# Reading a nanobody interface, one variant at a time

The target is the MPN domain of UPF0758 protein CPF_2399 from Clostridium perfringens: KISKPSDVAKLVLDELRMLRQEVLILINLDTKNKVISKKEIFKGGLNSSLVHPREIFREAVKDSAASIIICHNHPSGDPTPSRDDINITTRLKECGKMMGIELLDHLIIGDNRFISLKEKDIL

The starting binder is a nanobody (VHH): EVQLVESGGGLVQPGGSLTLSCAASGFTSSSSVMAWYRQAPGKKRELVAYITRDGETIYMDSVKGRFTISRDNAKNSVYLQMNSLRAEDTAVYYCAKLEYYDIGSYAPRRIYWGQGTLVTVSS

Co-folded model of the target and the binder:
Amino acid sequence: KISKPSDVAKLVLDELRMLRQEVLILINLDTKNKVISKKEIFKGGLNSSLVHPREIFREAVKDSAASIIICHNHPSGDPTPSRDDINITTRLKECGKMMGIELLDHLIIGDNRFISLKEKDIL
Amino acid sequence: EVQLVESGGGLVQPGGSLTLSCAASGFTSSSSVMAWYRQAPGKKRELVAYITRDGETIYMDSVKGRFTISRDNAKNSVYLQMNSLRAEDTAVYYCAKLEYYDIGSYAPRRIYWGQGTLVTVSS
Repeated sequence: KISKPSDVAKLVLDELRMLRQEVLILINLDTKNKVISKKEIFKGGLNSSLVHPREIFREAVKDSAASIIICHNHPSGDPTPSRDDINITTRLKECGKMMGIELLDHLIIGDNRFISLKEKDIL
Repeated sequence: EVQLVESGGGLVQPGGSLTLSCAASGFTSSSSVMAWYRQAPGKKRELVAYITRDGETIYMDSVKGRFTISRDNAKNSVYLQMNSLRAEDTAVYYCAKLEYYDIGSYAPRRIYWGQGTLVTVSS
């Protein structure tokens, strides 16, 4: 069901586009890449979009996810990854490797564009 | 026609320095997010650093503190200053224009790559 970044973007666009604050959504997937659940994990202030891996992986384990994707928006409208975005992506990738719940992608949603960190070789 | 031409690669000893240059044509580099990637033999291509439209610079952990990305808008050029070079920095270095998905079409856009410039760090 999920095979490419645009499949994921379509699931979250209505919730994340044009928001005035950063919101992070967790998408839990089964072994066949079908969506199990979609959960808002974090609604943050302007200076912080970081989410502790414990919170992400607690929800993933609760739903028996085989893999996960995270998505968040930039209220500025520019989906270019910040340094914090790179750091949290790296942390979640490492934690996912240890937990056996792979982070498949991280999408950042702007006003008119989005970016896949997997496609940009950050994952 | 978008073109990116890298130069400045060469053979250098560990601890040495090099400056890579990327001349852009067919678009205004200051209106794009510009990046340096590298690919070592037998490894997948990895992001090294990028510079945003606003001039913010972001570095991967492997090069932070040693490499500096910059842009000269008058020359429509992007640079990578590499200091304290290590054997693990040996790679072909590529200049790239970062691409986004358009939300309206969900079509991916091509990454525009230069032909690359080889950096060899060896004693």

The site takes in the target's helical residues from P5 to L13, nearby R17, the region from D78 to I86, and much of the stretch from I109 to L123. Numbering is sequential along each chain and follows no antibody scheme. Every structure here, and every gain, loss or tie, is computed rather than measured.

Each variant is made from the best design so far, called the parent, and compared with it.

## 1. E99->Q + I103->Q

What happens when two residues of the binder's CDR3 both become glutamine? The variant scores below the parent and is set aside. In the parent, E99 hydrogen-bonds through its backbone to target K120, while I103 rests against target L13, N112 and R113 and pairs backbones with N112. The variant cannot be placed reliably, so its contacts are unknown, and neither mutation can be blamed alone.

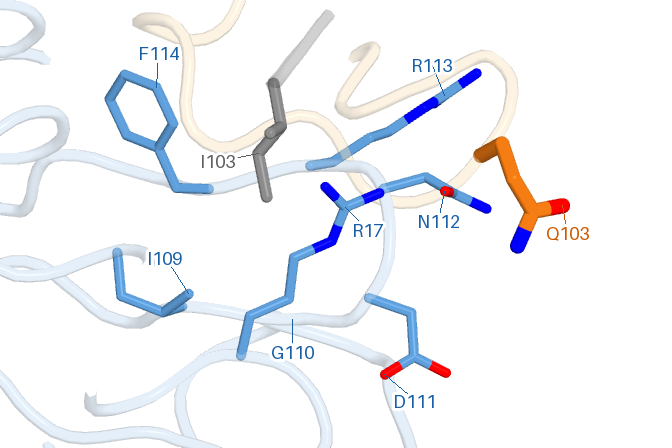
I103->Q is laid onto the parent's pose near target N112 and R113, with the old side chain gray, the new one orange and target residues blue. Dashes in these pictures mark polar contacts in a single prediction; the description keeps to bonds found in a majority of the models.

## 2. Y100->S + Y101->R

How do serine and arginine fare in place of the neighboring CDR3 tyrosines? Predicted affinity decreases. The parent's Y100 lies against target P79, R113, F114 and I115 and hydrogen-bonds to T80; its Y101 meets target P5, F114 and E119, hydrogen-bonding to the last two. No dependable pose emerges for the variant, but removing both rings plausibly sacrifices much of this packing.

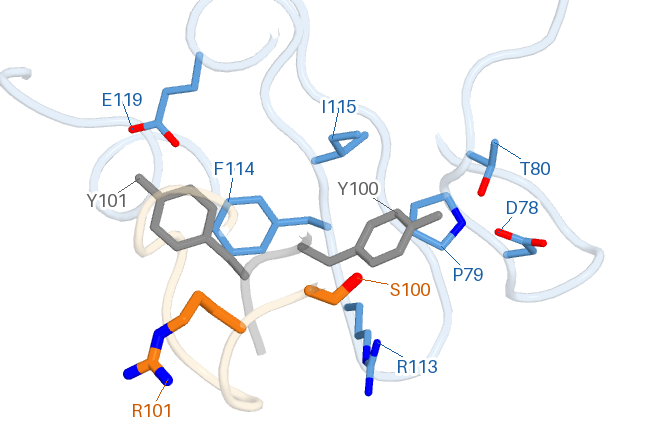
Y100->S + Y101->R is overlaid on the parent's pose beside target T80, F114 and E119.

## 3. L98->Q

What does a polar side chain do at CDR3 position 98? This variant ranks far lower than the parent. L98 leans on target K120, whose long hydrocarbon stem can accommodate a nonpolar neighbor. Glutamine probably suits that surface less well, though the variant's pose is too uncertain to confirm it.

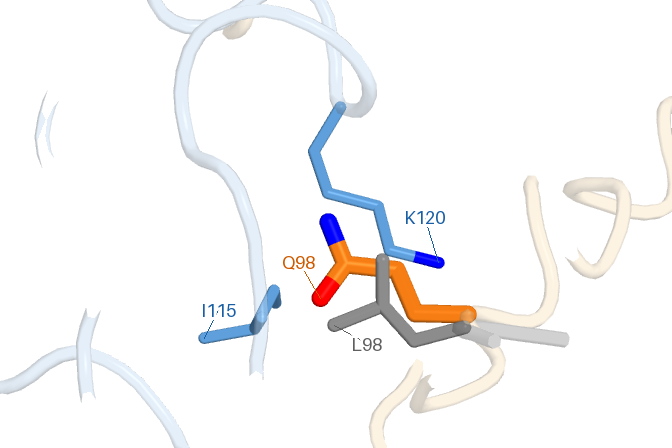
L98->Q is shown with target I115 and K120.

## 4. Y100->N

What if binder Y100 alone changes, to asparagine? The mutation is computed to be unfavorable. With no trustworthy pose, the explanation rests on the parent: a short amide may struggle to cover the target around P79 and I115 while also reaching T80, as tyrosine does.

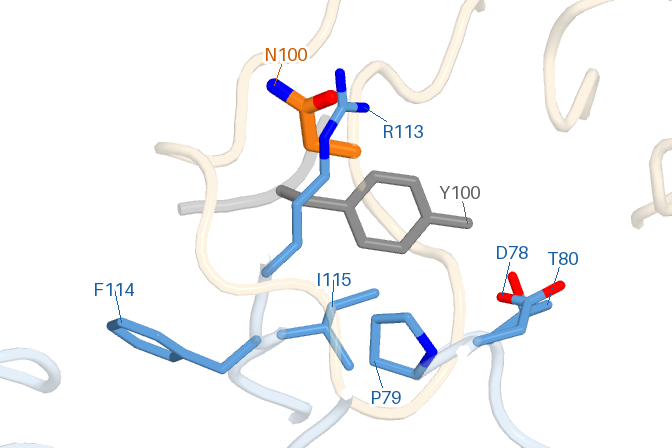
Y100->N is superimposed on the parent's pose near target P79, T80 and I115.

## 5. Y100->R

How does the longer arginine compare with the same tyrosine? It scores below the parent, and its placement is unresolved. Length alone seems insufficient: arginine lacks the aromatic ring and could bring a positive charge close to target R113.

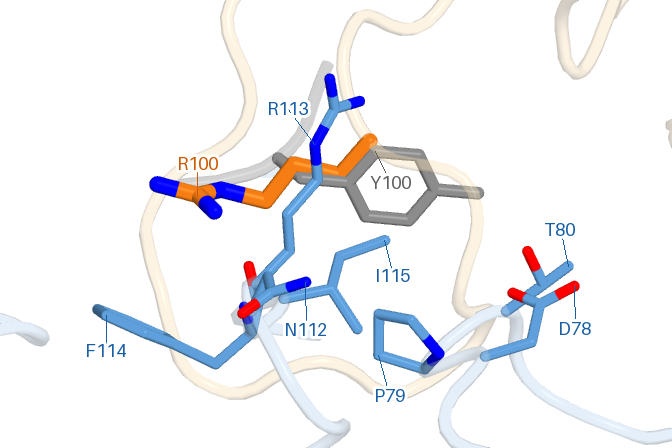
Y100->R is laid onto the parent's pose among target D78, T80 and R113.

## 6. L98->W

What follows when binder L98 becomes tryptophan? Predicted affinity increases greatly, and this variant becomes the parent. Where leucine contacts only target K120, W98 spans P81, I115 and K120. The backbone of binder R110 also gains a hydrogen bond to target K120. The broad ring appears to fill a largely nonpolar space between separate stretches of the target chain.

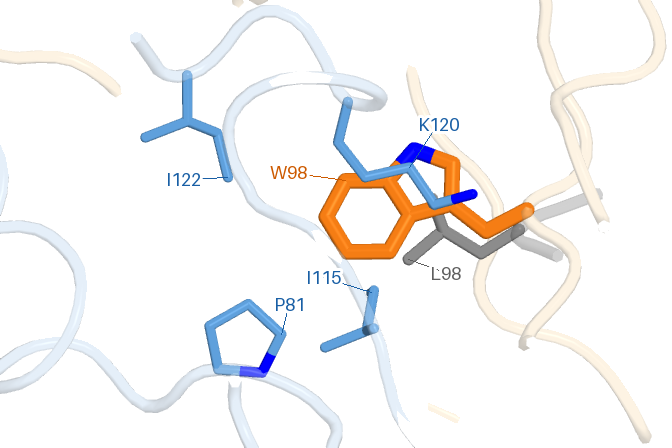
L98->W is shown among target P81, I115, K120 and I122.

## 7. V33->P + R109->G

What comes of proline in CDR1 together with glycine in CDR3? The variant ranks about level with the parent and is not carried forward. P33 sits against target T80 as valine does, and binder position 109 only grazes the target in either form. Binder Y50 gains contact with target T80, and binder Y100 a hydrogen bond to target D78, with no net benefit.

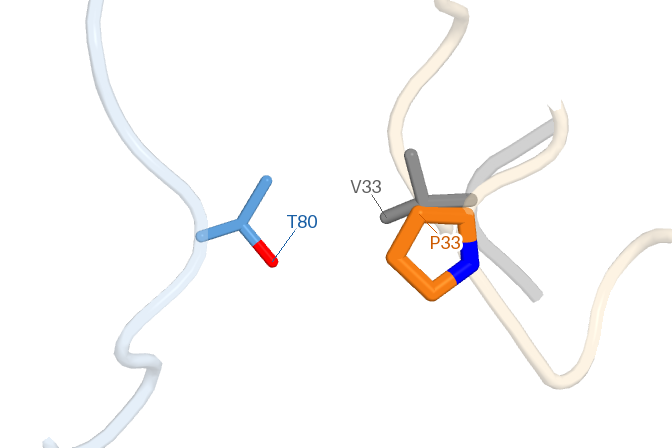
V33->P is shown beside target T80.

## 8. T52->N

Does it matter whether CDR2 position 52 holds threonine or asparagine? The modelled interface deteriorates with asparagine. Both side chains merely brush target T80. Elsewhere, binder I103 picks up target R17, and binder R110 loses its backbone hydrogen bond to target K120. These shifts offer no clear explanation.

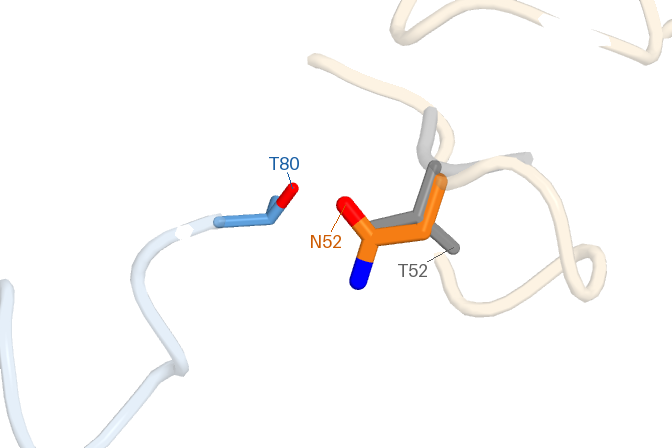
T52->N is shown next to target T80.

## 9. S32->N + Y106->M

How does the design respond to asparagine in CDR1 and methionine in CDR3? It ranks higher, and both mutations pass into the new parent. Binder position 32 makes no lasting target contact before or after. M106 keeps the tyrosine's contacts with target S6, K10 and F114 and adds A9, perhaps because a flexible chain molds to the helix, although its contribution is not isolated. The gain at binder I103 and loss at R110 seen in variant 8 recur, so they are unlikely to decide either result.

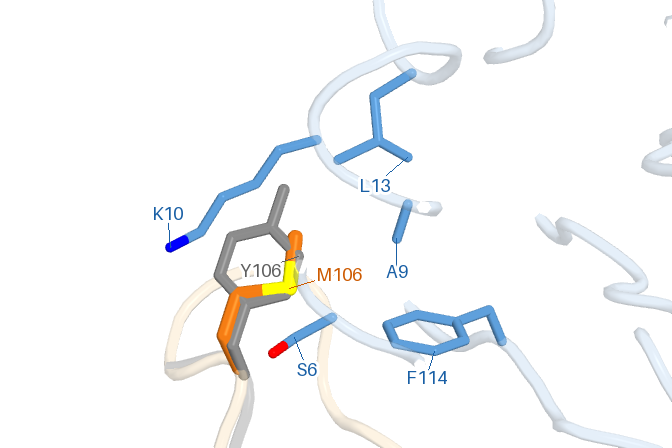
Y106->M is shown with target S6, A9, K10, L13 and F114.

## 10. I111->D

What is the effect of trading a CDR3 isoleucine for aspartate? The modelled interface improves, and D111 is carried forward. I111 simply rests against target K120, whereas D111 forms a salt bridge with it. The lysine now seems to have a partner for each of its parts: binder W98 for the stem and D111 for the charged tip.

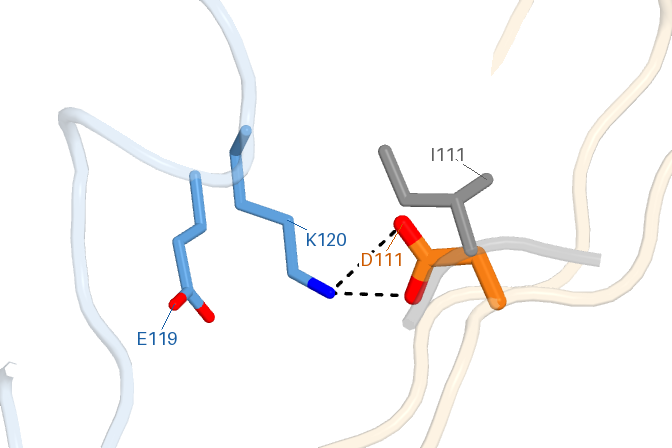
I111->D is shown with target E119 and K120.

## 11. W98->R

Where does arginine at binder position 98 leave the design? It scores far below the parent. R98 still touches target K120 but gives up the tryptophan's contacts with P81 and I115. A slender, positively charged chain is probably a poor match for a nonpolar space bordered by lysine.

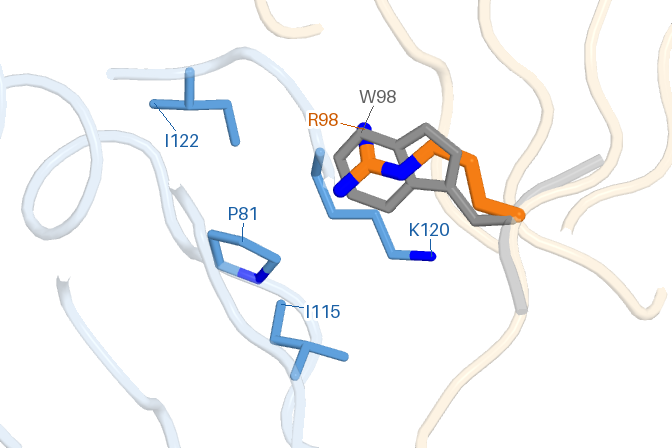
W98->R is shown among target P81, I115 and K120.

## 12. I58->L

What changes when CDR2's I58 becomes its isomer, leucine? Predicted affinity is essentially unchanged, and the parent stays. L58 keeps the contact with target R83 and adds S82, while binder Y50 loses contact with target I86. The gain and loss may offset each other.

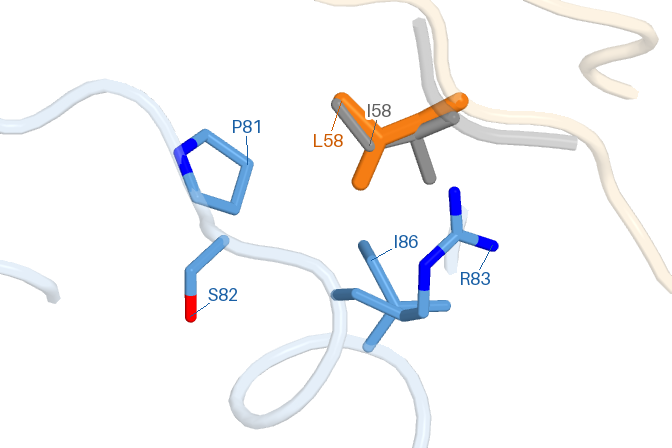
I58->L is shown near target S82, R83 and I86.

## 13. Y100->V + D111->E

How do valine at 100 and glutamate at 111 work together in CDR3? The pair is computed to be strongly unfavorable. V100 retains target R113 and I115 but loses P79 and the hydrogen bond to T80. E111 preserves the salt bridge to target K120 and also lies against that residue. Among other shifts, binder M106 loses target K10 and L13. Valine looks the likelier cause, but the two effects are not separated.

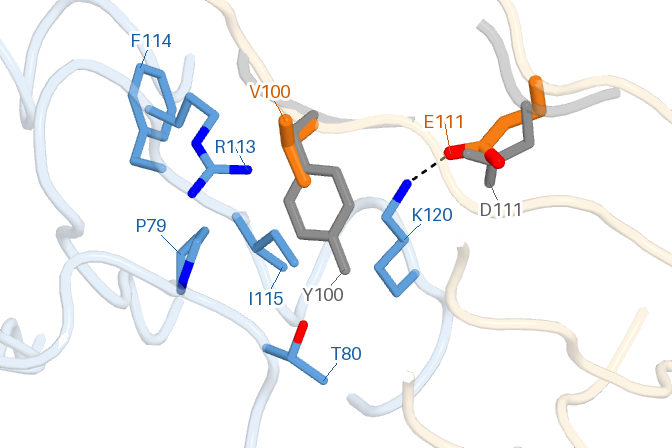
Y100->V + D111->E is shown with target P79, T80, R113, I115 and K120.

## 14. Y100->P

What about proline at binder position 100? Predicted affinity decreases. P100 touches target P79, R113 and I115, as tyrosine does, but makes no hydrogen bond to T80. Its neighbors change too: binder W98 loses target I115, and binder E99 its backbone hydrogen bond to target K120. Proline's constrained backbone may be distorting this part of CDR3.

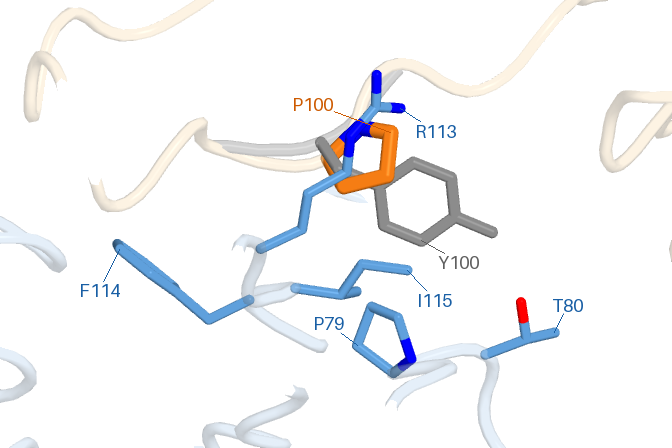
Y100->P is shown beside target P79, T80, R113 and I115.

## 15. T57->N

How does asparagine compare with threonine at CDR2 position 57? The two score about the same, and threonine stays. Either residue hydrogen-bonds to target R83 through its own backbone, which probably explains why this side-chain swap matters so little.

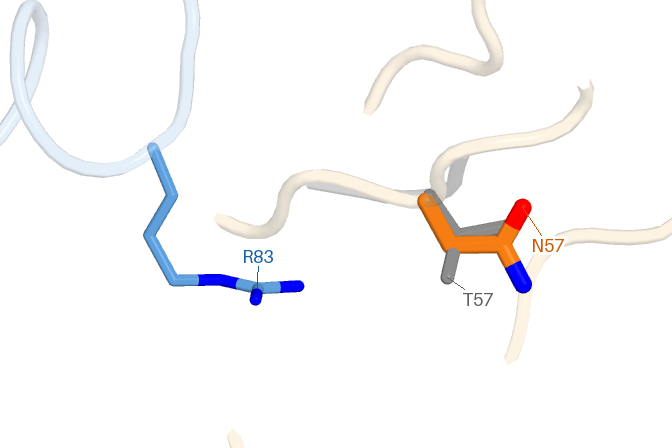
T57->N is shown with target R83.

## 16. W98->K + Y100->S

What results when these two CDR3 aromatics become lysine and serine? The modelled interface deteriorates sharply. K98 loses target P81 and I115 and sits against K120, bringing like charges together. S100 touches and hydrogen-bonds to target R113 but loses P79, T80 and I115. Binder R109 also comes near the like-charged target R113, and binder E56 loses its salt bridge with target R83. Lost packing and repulsion probably both contribute.

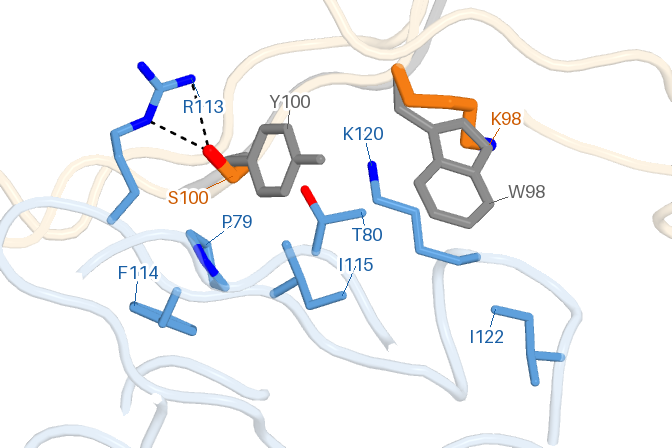
W98->K + Y100->S is shown among target P79, R113, I115 and K120.

## 17. Y100->N + Y101->V

How does the binder fare with asparagine and valine replacing the adjacent tyrosines? It ranks lower than the parent. N100 still contacts target P79, R113 and I115 but lacks the hydrogen bond to T80. V101 keeps its packing and backbone pairing with target F114, yet loses P5 and E119, including the hydrogen bond to the latter. Shorter reach is a plausible cost at both positions.

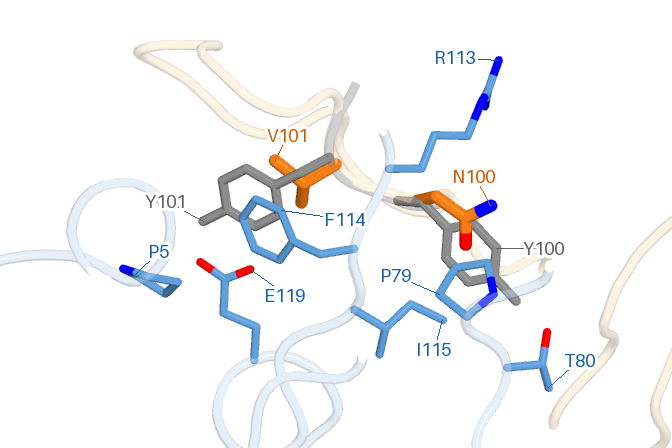
Y100->N + Y101->V is shown with target P5, T80, F114 and E119.

## 18. V33->L + I103->V

What if a CDR1 side chain grows by one carbon while one in CDR3 shrinks by as much? The combination is computed to be unfavorable. L33 still meets target T80, and V103 keeps target L13, R17, N112 and R113, along with the backbone pairing to N112. Binder T52 and I58 even gain contacts, with target T80 and I86 respectively. The contacts do not account for this result.

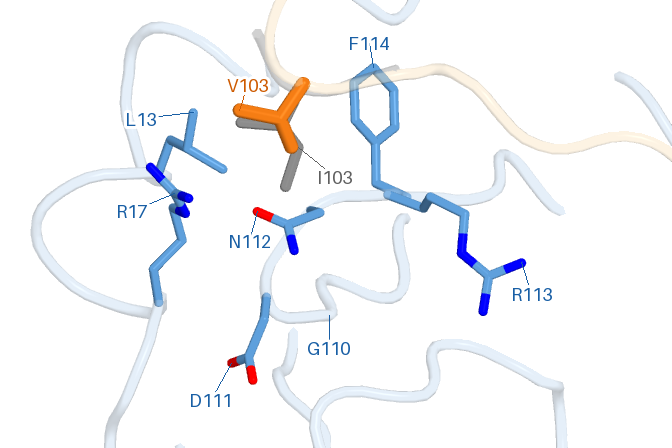
I103->V is shown near target L13, R17, N112 and R113.

## What this target wants from a binder

The best design is variant 10, which carries S32->N + L98->W + Y106->M + I111->D. It ranks far higher than the start, and its interface is predicted with confidence.

Its sequence is: EVQLVESGGGLVQPGGSLTLSCAASGFTSSSNVMAWYRQAPGKKRELVAYITRDGETIYMDSVKGRFTISRDNAKNSVYLQMNSLRAEDTAVYYCAKWEYYDIGSMAPRRDYWGQGTLVTVSS

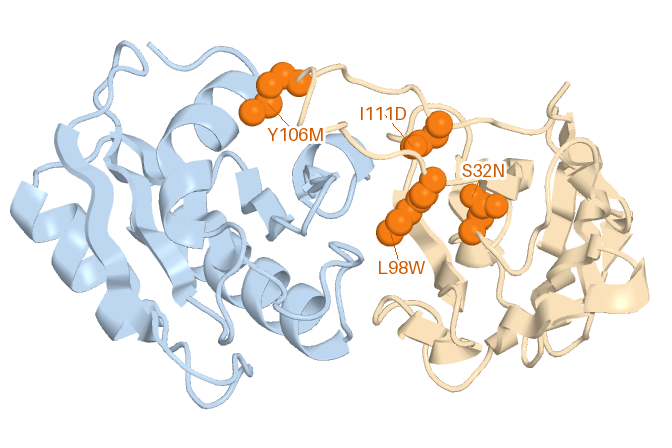
The whole final complex is shown with the target pale blue, the binder pale orange and the side chains that differ from the start as orange spheres.

The predictions favor an interface centered on CDR3. At binder position 98 they prefer tryptophan, whose broad ring spans target P81, I115 and K120, and at 111 an acidic residue to pair with that same lysine. At 100, tyrosine ranks above every replacement tried, probably because it combines packing on target P79, R113 and I115 with a hydrogen bond to T80.

Support for binder Y101, I103 and M106 is less direct, since each changes only alongside another mutation. In the favored design, Y101 reaches target P5 and E119, the nonpolar I103 and M106 lie against the helix around target L13, and positions 101 and 103 pair backbones with the target. CDR2 and the framework add salt bridges, from binder R53, E56 and R45 to target D78, R83 and D121 respectively.

The predictions argue against glutamine or a positive charge at binder position 98, and against giving up the ring at 100 for a smaller or basic side chain. Conservative swaps at 57 and 58 are computed to be neutral, but T52->N is unfavorable, so even a residue at the fringe of the interface cannot be assumed free to change.